Student: Let's begin with the two proteins. The target is an AtuA-like ferredoxin-fold domain-containing protein from Actinomycetota, and this sequence may be just one domain of it.
Target: MRKPLGTIAGARSGDKGGDANLGVWVRTPEQYEWLERTLTVEKLKELLPEAAEVTRYELKNLRALNFVLHGLLGEGVASSTRFDPQAKALGEWVRSREIDIPEALL
The binder is a minibinder of 66 residues.
Starting design: SEEEIESAIDMLTDFAEMYVEEKNNGGDEEDEEEAEELKKLTLEEVKKIAEYGYKEEFEKILKLLQ

The two are predicted to dock like this:
């Protein structure tokens, strides 16, 4: 079903120097297996067009994926001219994006 | 790997901060349940990670969860 990712997933983002991190987590192991298989770096770039260079870390014990968005913030918060210079809104924006979620996971 | 551990610490810090935010701001019953689950998961994983040296980060997370 086409639903916002945030229907089943939490997300939180922030600055990490010139990079941003974006954590995405779910509540069940079944949801995590789907999340890990589906929310690839390529899929994230579709949902968040700003993401150019991304490294994904799989944190199965936390049922979470952490993405590092390299260079998104330039040389850090103090020198950034972008809207949302600390990348605080990225998590909420990603949660609002629609994705096909298996009905069994809803 | 060291990069994976640092990534886990980032997520654990996020979970701890979300717990503090829910505790300070309140929420409905589902939000409180999520916050307590995040706290439990964070405490369990922090104990495992403490063996790998990140003591300052470990202490910071524990203070947030008090």
């Amino acid at each position: 079903m086409r639903k916002p990712l945030g229907t089943i997933a939490g997300a939180r983002s922030g600055d990490k120097g010139g990079d941003a991190n974006l954590g995405v987590w779910v509540r069940t192991p079944e949801q995590y297996e789907w999340l890990e298989r589906t929310l690839t770096v390529e899929k994230l770039k579709e949902l968040l067009p700003e993401a150019a260079e991304v490294t994904r870390y799989e944190l199965k014990n936390l049922r979470a994926l952490n993405f590092v968005l390299h260079g998104l913030l330039g040389e850090g918060v103090a020198s950034s001219t972008r809207f949302d210079p600390q990348a605080k809104a990225l998590g909420e924006w990603v949660r609002s994006r629609e994705i096909d979620i298996p009905e069994a996971l809803l | 790997s060291e990069e994976e551990i640092e990534s886990a610490i980032d997520m654990l810090t996020d979970f701890a901060e979300m717990y503090v935010e829910e505790k300070n701001n309140g929420g409905d019953e589902e939000d409180e349940e999520e916050a307590e689950e995040l706290k439990k998961l964070t405490l369990e994983e922090v104990k495992k990670i403490a063996e790998y040296g990140y003591k300052e980060e470990f202490e910071k997370i524990l203070k947030l969860l008090q």
How does the starting design sit on the target?

Tutor: Two binder helices lie against a patch made mostly of the target's strands. On helix 1, Met11, Leu12, Phe15 and Met18 form a greasy stripe, meeting target residues such as Trp25, Leu59 and Leu62. Acids flank it: Asp10 pairs with the target's Lys16, while Asp14, Glu17 and Glu21 all reach its Arg12. Near the start of the helix, Glu3 and Ser7 rest on Tyr57, and Ser7 also hydrogen-bonds to Asn66. On helix 2, Glu34 pairs with the target's Arg27, Glu37 with its Arg63, and Leu41 and Glu45 lie against Leu62. Bear in mind that structures and changes in binding alike are computed here; nobody has measured them.

Student: Then the starting design is our first template. Trial 1 is Lys48→Gln, on helix 2. What's the verdict?

Tutor: Lys48 only grazes the target's Asn61. The predicted verdict is unfavourable, with much weaker binding, so the template stays. The model can't place the variant with confidence. Gln loses the positive charge, but so slight a contact doesn't explain so large a drop.

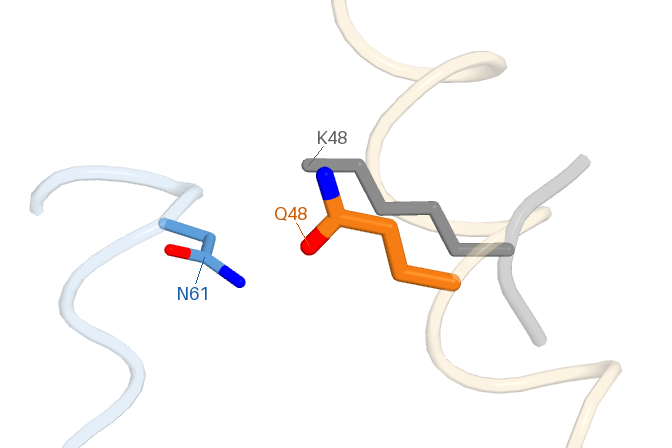
Lys48→Gln near the target's Asn61, laid onto the earlier design's pose, with the old side chain gray, the new one orange and the target residue blue. Throughout, dashed lines are the polar contacts of just the one model drawn; the text follows the consensus of the predictions, so the two can differ.

Student: Trial 2 makes two edits, Asp14→Pro on helix 1 and Leu41→Val on helix 2. Does the variant retain, exceed or fall short of the template's binding?

Tutor: Asp14 lies against the target's Arg12 and forms a salt bridge with it; Leu41 packs against Leu62. The pair is predicted to fall far short, and the template is kept. Neither new residue gets a trustworthy placement. Proline tends to break helices and can't replace the acid's charge, which may be the trouble, but the trial can't separate the two edits.

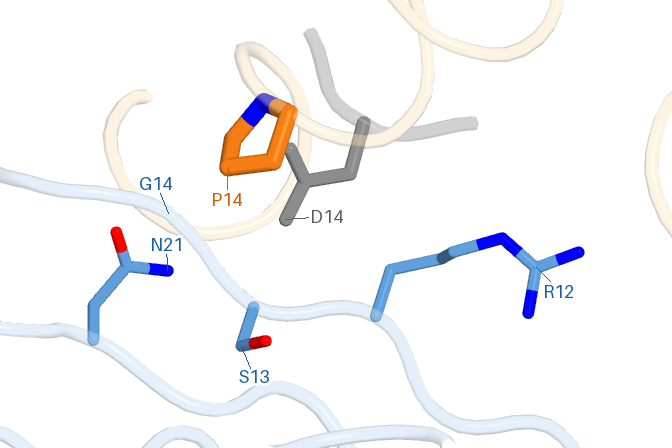
Asp14→Pro, with the target's Arg12, Ser13, Gly14 and Asn21.

Student: Trial 3 is Ala8→Ser, on helix 1. In which direction does it shift affinity?

Tutor: Ala8 sits close to the target's Leu59 and Leu62, making only slight contact with either. The predicted shift is downward, and large, so Ala8 stays. The model finds no dependable pose for the variant. A likely reason is that serine brings a polar hydroxyl to a spot facing two leucines.

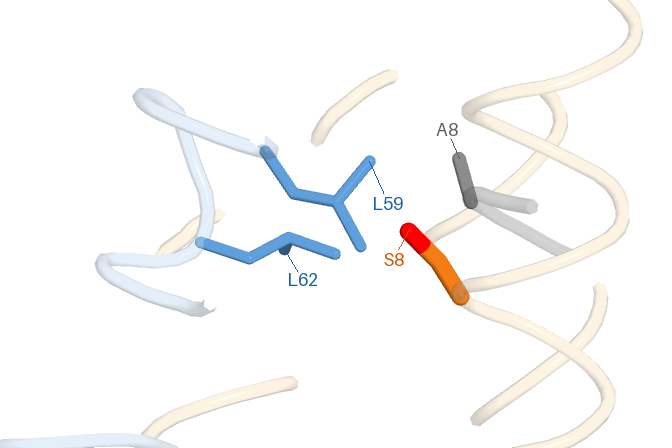
Ala8→Ser, with the target's Leu59 and Leu62.

Student: Trial 4 is Glu3→Gln, near the start of helix 1. Could that cost the binder some of its grip?

Tutor: Glu3 packs against the target's Tyr57 and has no positive partner there. The answer is no: the grip is predicted to tighten, by a clear step, and Gln3 enters the template. It still packs against Tyr57. Perhaps a neutral side chain of the same length simply suits the tyrosine better than an unpaired charge.

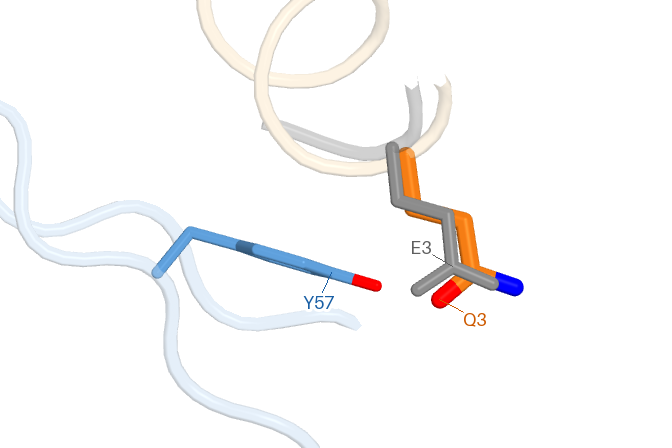
Glu3→Gln, with the target's Tyr57.

Student: With Gln3 in place, trial 5 is Glu34→Asp, on helix 2. Will the target be bound less tightly?

Tutor: Glu34 forms a salt bridge with the target's Arg27. Yes, less tightly, by prediction, so Glu34 remains. Yet Asp34 keeps the salt bridge and also packs against Arg27, so the contacts don't account for the loss. Asp is one carbon shorter, and that may make the pairing less comfortable.

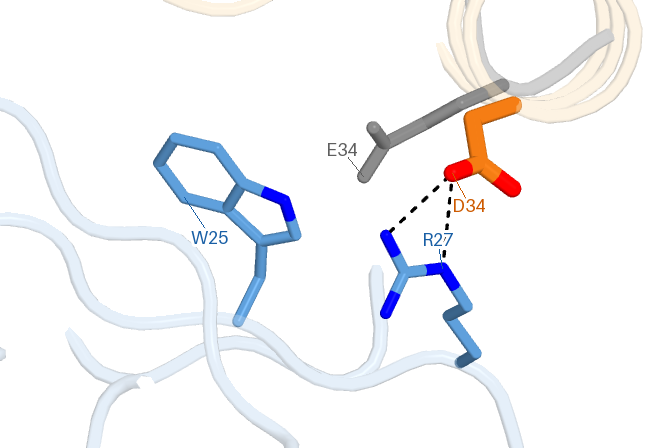
Glu34→Asp, with the target's Trp25 and Arg27.

Student: Trial 6 combines Glu45→Asp and Lys48→Pro, both on helix 2. What's the verdict on the pair?

Tutor: Glu45 hydrogen-bonds to the target's Asn61 and packs against both Asn61 and Leu62, while Lys48 just brushes Asn61. The verdict is unfavourable, with far weaker binding predicted, and the template is unchanged. The model can't settle either residue. Proline within a helix is a plausible culprit, though nothing here isolates it from the shortened acid.

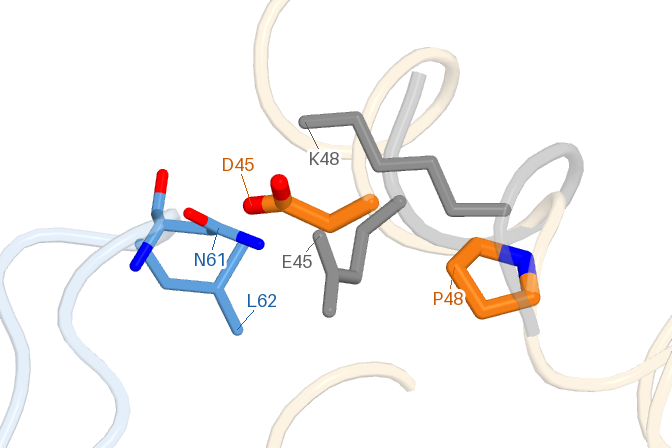
Glu45→Asp and Lys48→Pro near the target's Asn61 and Leu62, laid onto the earlier design's pose.

Student: Trial 7 is Glu17→Asp, on helix 1. Does it match the template, beat it or fall short?

Tutor: Glu17 holds the target's Arg12 in a salt bridge. The variant is predicted to fall short, so Glu17 is retained. Asp17 comes near Arg12 but no longer pairs with it. The charge is the same, so the shorter reach is the likely reason.

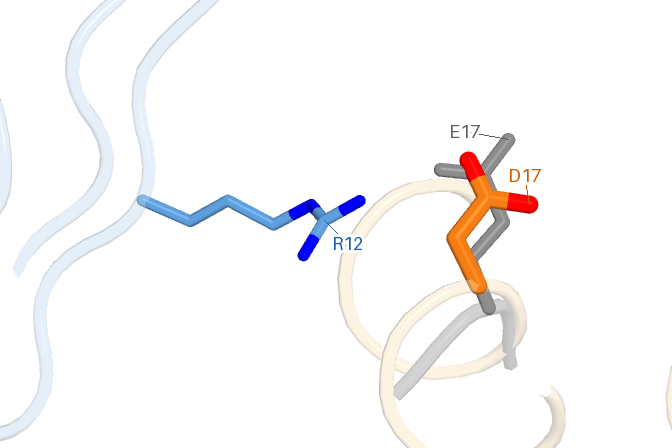
Glu17→Asp, with the target's Arg12.

Student: Trial 8 has two edits, Met18→Glu on helix 1 and Asp28→Ser in the loop between the helices. Which way does affinity move?

Tutor: Met18 packs against the target's Arg12 and Trp25; Asp28 has no steady contact with the target. Affinity is predicted to move upward, and by a lot, so both edits join the template. Glu18 now forms a salt bridge with Arg12 and still packs against Trp25, while Ser28 touches nothing. Nearby, Asp10 gains contact with Asn21 and a hydrogen bond to Asn66, and Asp14 trades its salt bridge with Arg12 for a hydrogen bond to Asn21. Glu45 no longer packs against Asn61. An acid facing an arginine makes good sense, but the edits came together, so Glu18 can't take sole credit.

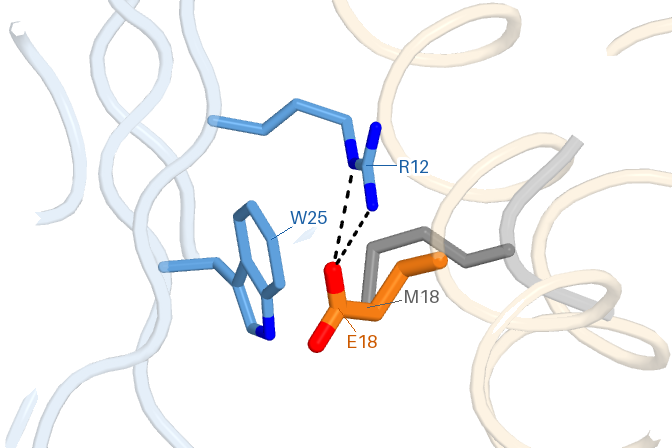
Met18→Glu, with the target's Arg12 and Trp25.

Student: So the template now carries Gln3, Glu18 and Ser28. Trial 9 is Tyr54→Phe, in a loop. Could it cost the binder some grip?

Tutor: Tyr54 makes no steady contact with the target. No cost is expected: the grip is predicted to tighten clearly, and Phe54 is carried forward. It doesn't touch the target either, so the contacts can't explain the gain. The edit removes one hydroxyl, and any benefit may come from within the binder itself.

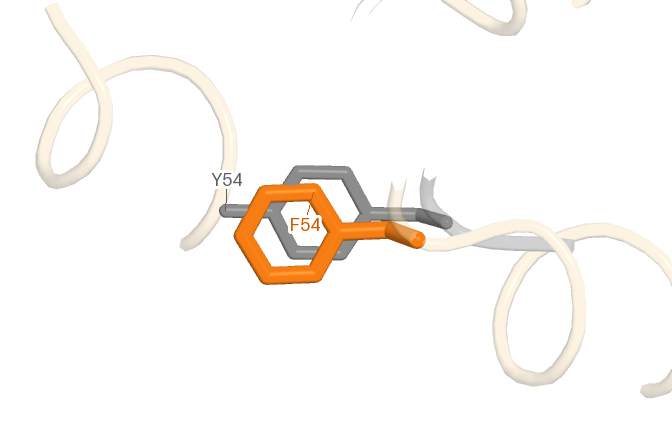
Tyr54→Phe, with no target residue close enough to be drawn.

Student: Trial 10 is Leu38→Asn, on helix 2. Will the target be bound less tightly?

Tutor: Leu38 packs against the target's Trp25. Yes, much less tightly, according to the prediction, and Leu38 stays. The variant has no reliable pose. Asparagine is about leucine's size but polar, so it probably makes a poor neighbour for the broad, greasy face of a tryptophan.

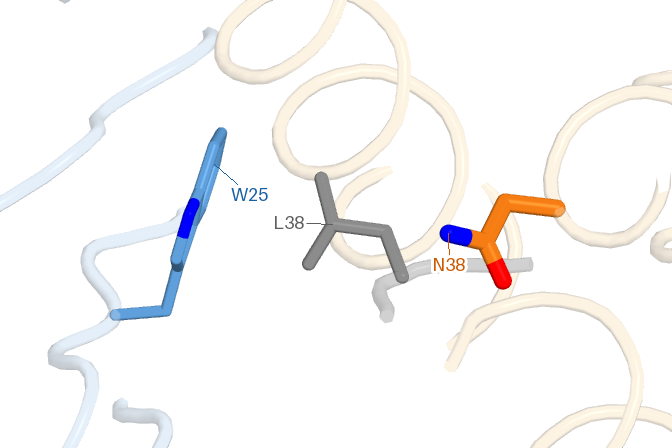
Leu38→Asn near the target's Trp25, laid onto the earlier design's pose.

Student: Trial 11 pairs Phe15→Leu with Glu21→Asp, both on helix 1. What's the verdict?

Tutor: Phe15 packs against the target's Trp25 and Leu62, and Glu21 forms a salt bridge with Arg12. The verdict is unfavourable, with binding predicted to be far weaker, so neither edit is kept. Oddly, both new residues keep those contacts. Met11 picks up Trp25 and Leu62 but leaves Asn66, and Leu41 gains Leu62. The loss of phenylalanine's aromatic bulk may matter, though the trial doesn't separate it from the shorter acid.

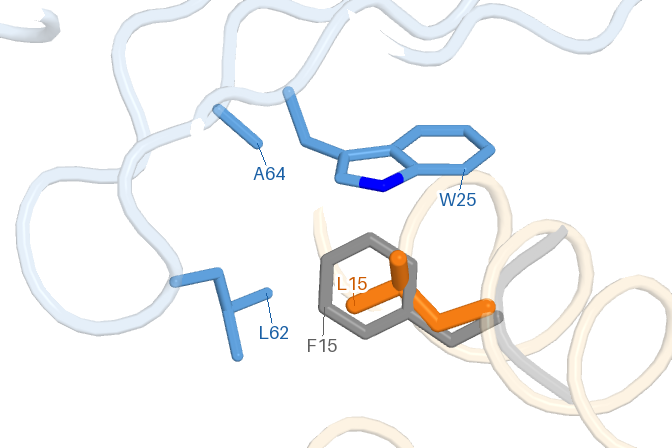
Phe15→Leu, with the target's Trp25, Leu62 and Ala64.

Student: Trial 12 is Glu45→Lys, on helix 2. Does it hold the template's level, rise above it or drop below?

Tutor: In the current template, Glu45 packs against the target's Leu62. The variant is predicted to drop far below, and Glu45 stays. Lys45 packs against Asn61 as well as Leu62, and Leu41 also gains Leu62. With contacts added rather than lost, they don't explain the result. The reversed charge is the obvious suspect, but no more than that.

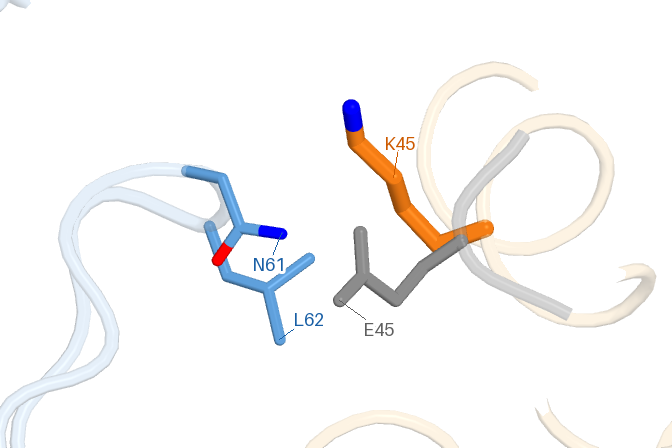
Glu45→Lys, with the target's Asn61 and Leu62.

Student: Trial 13 is Phe15→Ala, on its own this time. Which way does affinity go?

Tutor: Phe15 still rests against the target's Trp25 and Leu62. Affinity is predicted to go sharply downward, so Phe15 is kept. The model has no confident placement for the variant. Alanine is probably far too small to fill the space the aromatic ring occupied.

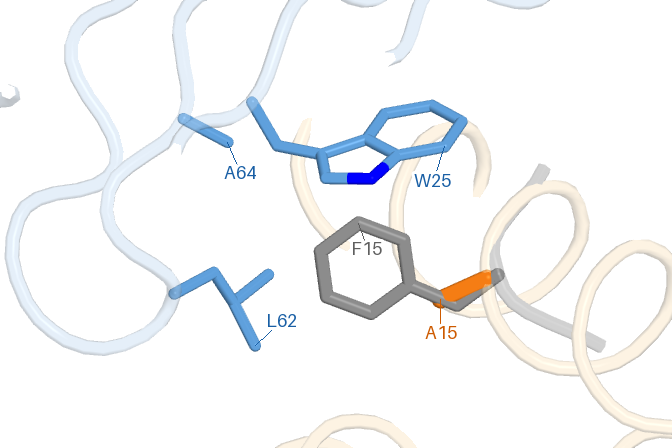
Phe15→Ala, with the target's Trp25, Leu62 and Ala64.

Student: Trial 14 joins Met11→Val to Phe15→Leu, both on helix 1. Could the binder lose some grip?

Tutor: Met11 packs against the target's Gly23, Leu59, Ala64 and Asn66, and Phe15 against Trp25 and Leu62. Yes, the grip is predicted to loosen, plainly though not drastically, and the template stands. Val11 touches Leu59, Leu62 and Asn66, while Leu15 keeps only Trp25. Leu41 gains Leu62, but Glu37 loses its salt bridge with Arg63. Both replacements are smaller, which probably leaves the greasy patch less well filled; the share of each is unknown.

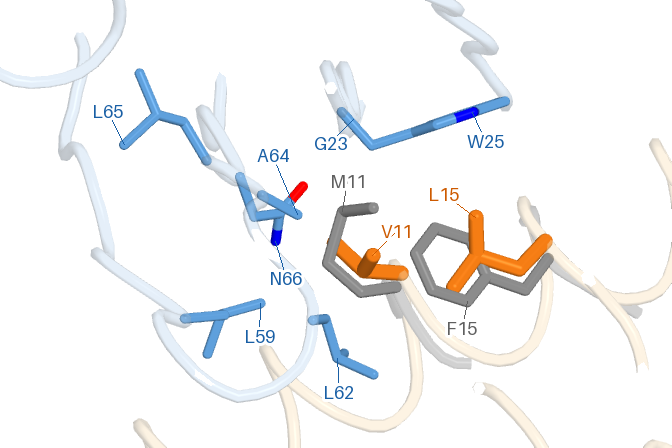
Met11→Val and Phe15→Leu, with the target's Gly23, Trp25, Leu59, Leu62, Ala64, Leu65 and Asn66.

Student: Trial 15 is Glu34→Arg, on helix 2. Will the target be held less tightly?

Tutor: Glu34 now hydrogen-bonds to the target's Trp25 as well as pairing with Arg27. No, about equally tightly, by prediction; with no gain, the template keeps Glu34. Arg34 packs against Arg27 despite the like charges. One would expect repulsion, so the contacts don't explain the tie. Possibly the packing makes up for the lost salt bridge.

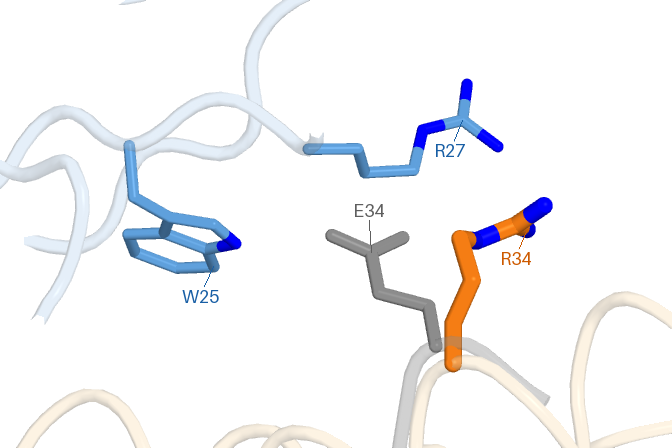
Glu34→Arg, with the target's Trp25 and Arg27.

Student: Trial 16 is Ala8→Val, on helix 1. What's the verdict here?

Tutor: Ala8 makes only a light contact with the target's Leu59. The verdict is unfavourable, with much weaker binding predicted, so Ala8 remains. Val8 actually packs against Leu59, so greasy contact alone isn't enough. The extra bulk may crowd a tight spot, which would also fit the earlier serine, itself slightly larger than alanine.

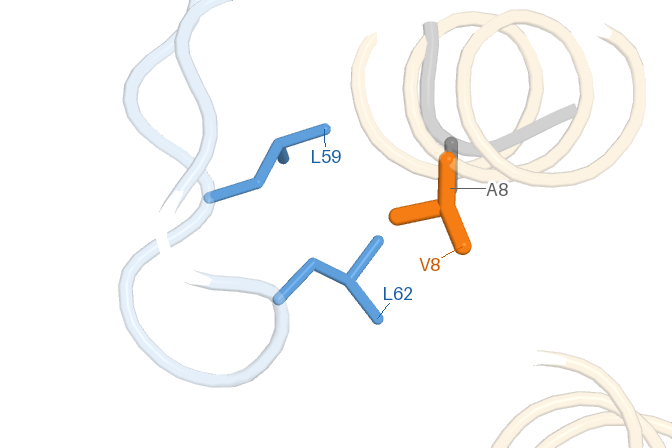
Ala8→Val, with the target's Leu59 and Leu62.

Student: Trial 17 is Phe15→Met, on helix 1. Does it equal the template, surpass it or fall short?

Tutor: Phe15 has the same two neighbours, the target's Trp25 and Leu62. The variant is predicted to fall far short, and Phe15 stays. Met15 touches both residues, and Met11 gains Trp25. However, Asp10 loses its contact with Asn21 and its hydrogen bond to Asn66, and Glu37 loses its salt bridge with Arg63. Methionine is greasy and fairly large but not aromatic, so a flat, rigid ring seems to be what this spot favors.

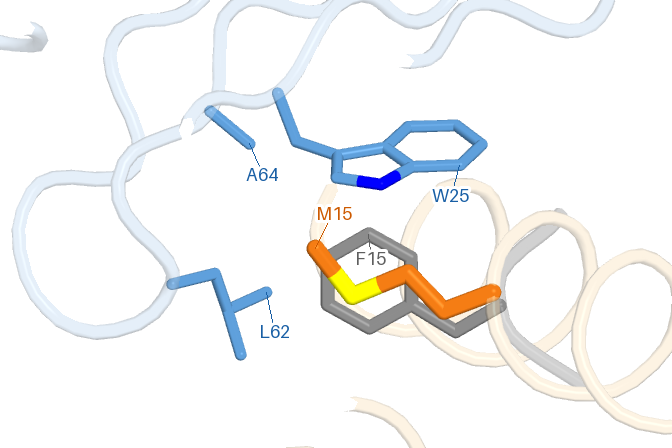
Phe15→Met, with the target's Trp25, Leu62 and Ala64.

Student: That completes the trials. Which design comes out on top?

Tutor: The template set by Tyr54→Phe was never overtaken. It carries Glu3→Gln, Met18→Glu, Asp28→Ser and Tyr54→Phe, and its predicted binding is far better than the starting design's.
Final design: SEQEIESAIDMLTDFAEEYVEEKNNGGSEEDEEEAEELKKLTLEEVKKIAEYGFKEEFEKILKLLQ

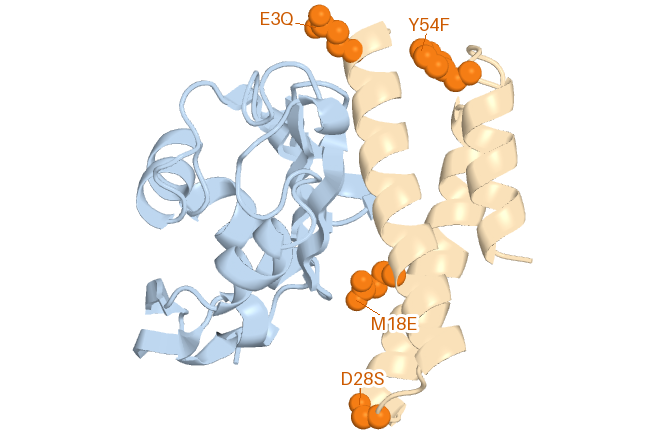
The whole final complex, target pale blue and binder pale orange, with the side chains that differ from the start as orange spheres.

Student: So what does this target want from a binder?

Tutor: The predictions favor a greasy centre ringed by acids. Position 15 wants phenylalanine: alanine and methionine each rank far lower alone, and leucine does worse in both of its pairings. Position 38 wants a greasy side chain such as leucine against the target's Trp25, not a polar asparagine. Position 8 wants alanine, since both serine and valine cost a great deal.

Around that centre, the target's Arg12 calls for acids. At position 17, glutamate is favored over the shorter aspartate. Glutamate at 18 looks well suited too, though it arrived together with Ser28. Asp10 facing Lys16 and Glu37 facing Arg63 follow the same logic, but neither was varied. Charge matching isn't the whole story, however: at position 34, arginine ties with glutamate while aspartate ranks lower. At position 3, beside Tyr57, neutral glutamine is preferred to glutamate.

Some preferences have to be taken without a clear reason: glutamate over lysine at 45, lysine over glutamine at 48, and phenylalanine over tyrosine at 54, away from the interface. As for what to avoid, the predictions warn against shrinking Phe15, putting polar groups against the greasy patch and adding bulk at position 8. Proline within the helices also looks unwise, though it was only tried alongside other edits.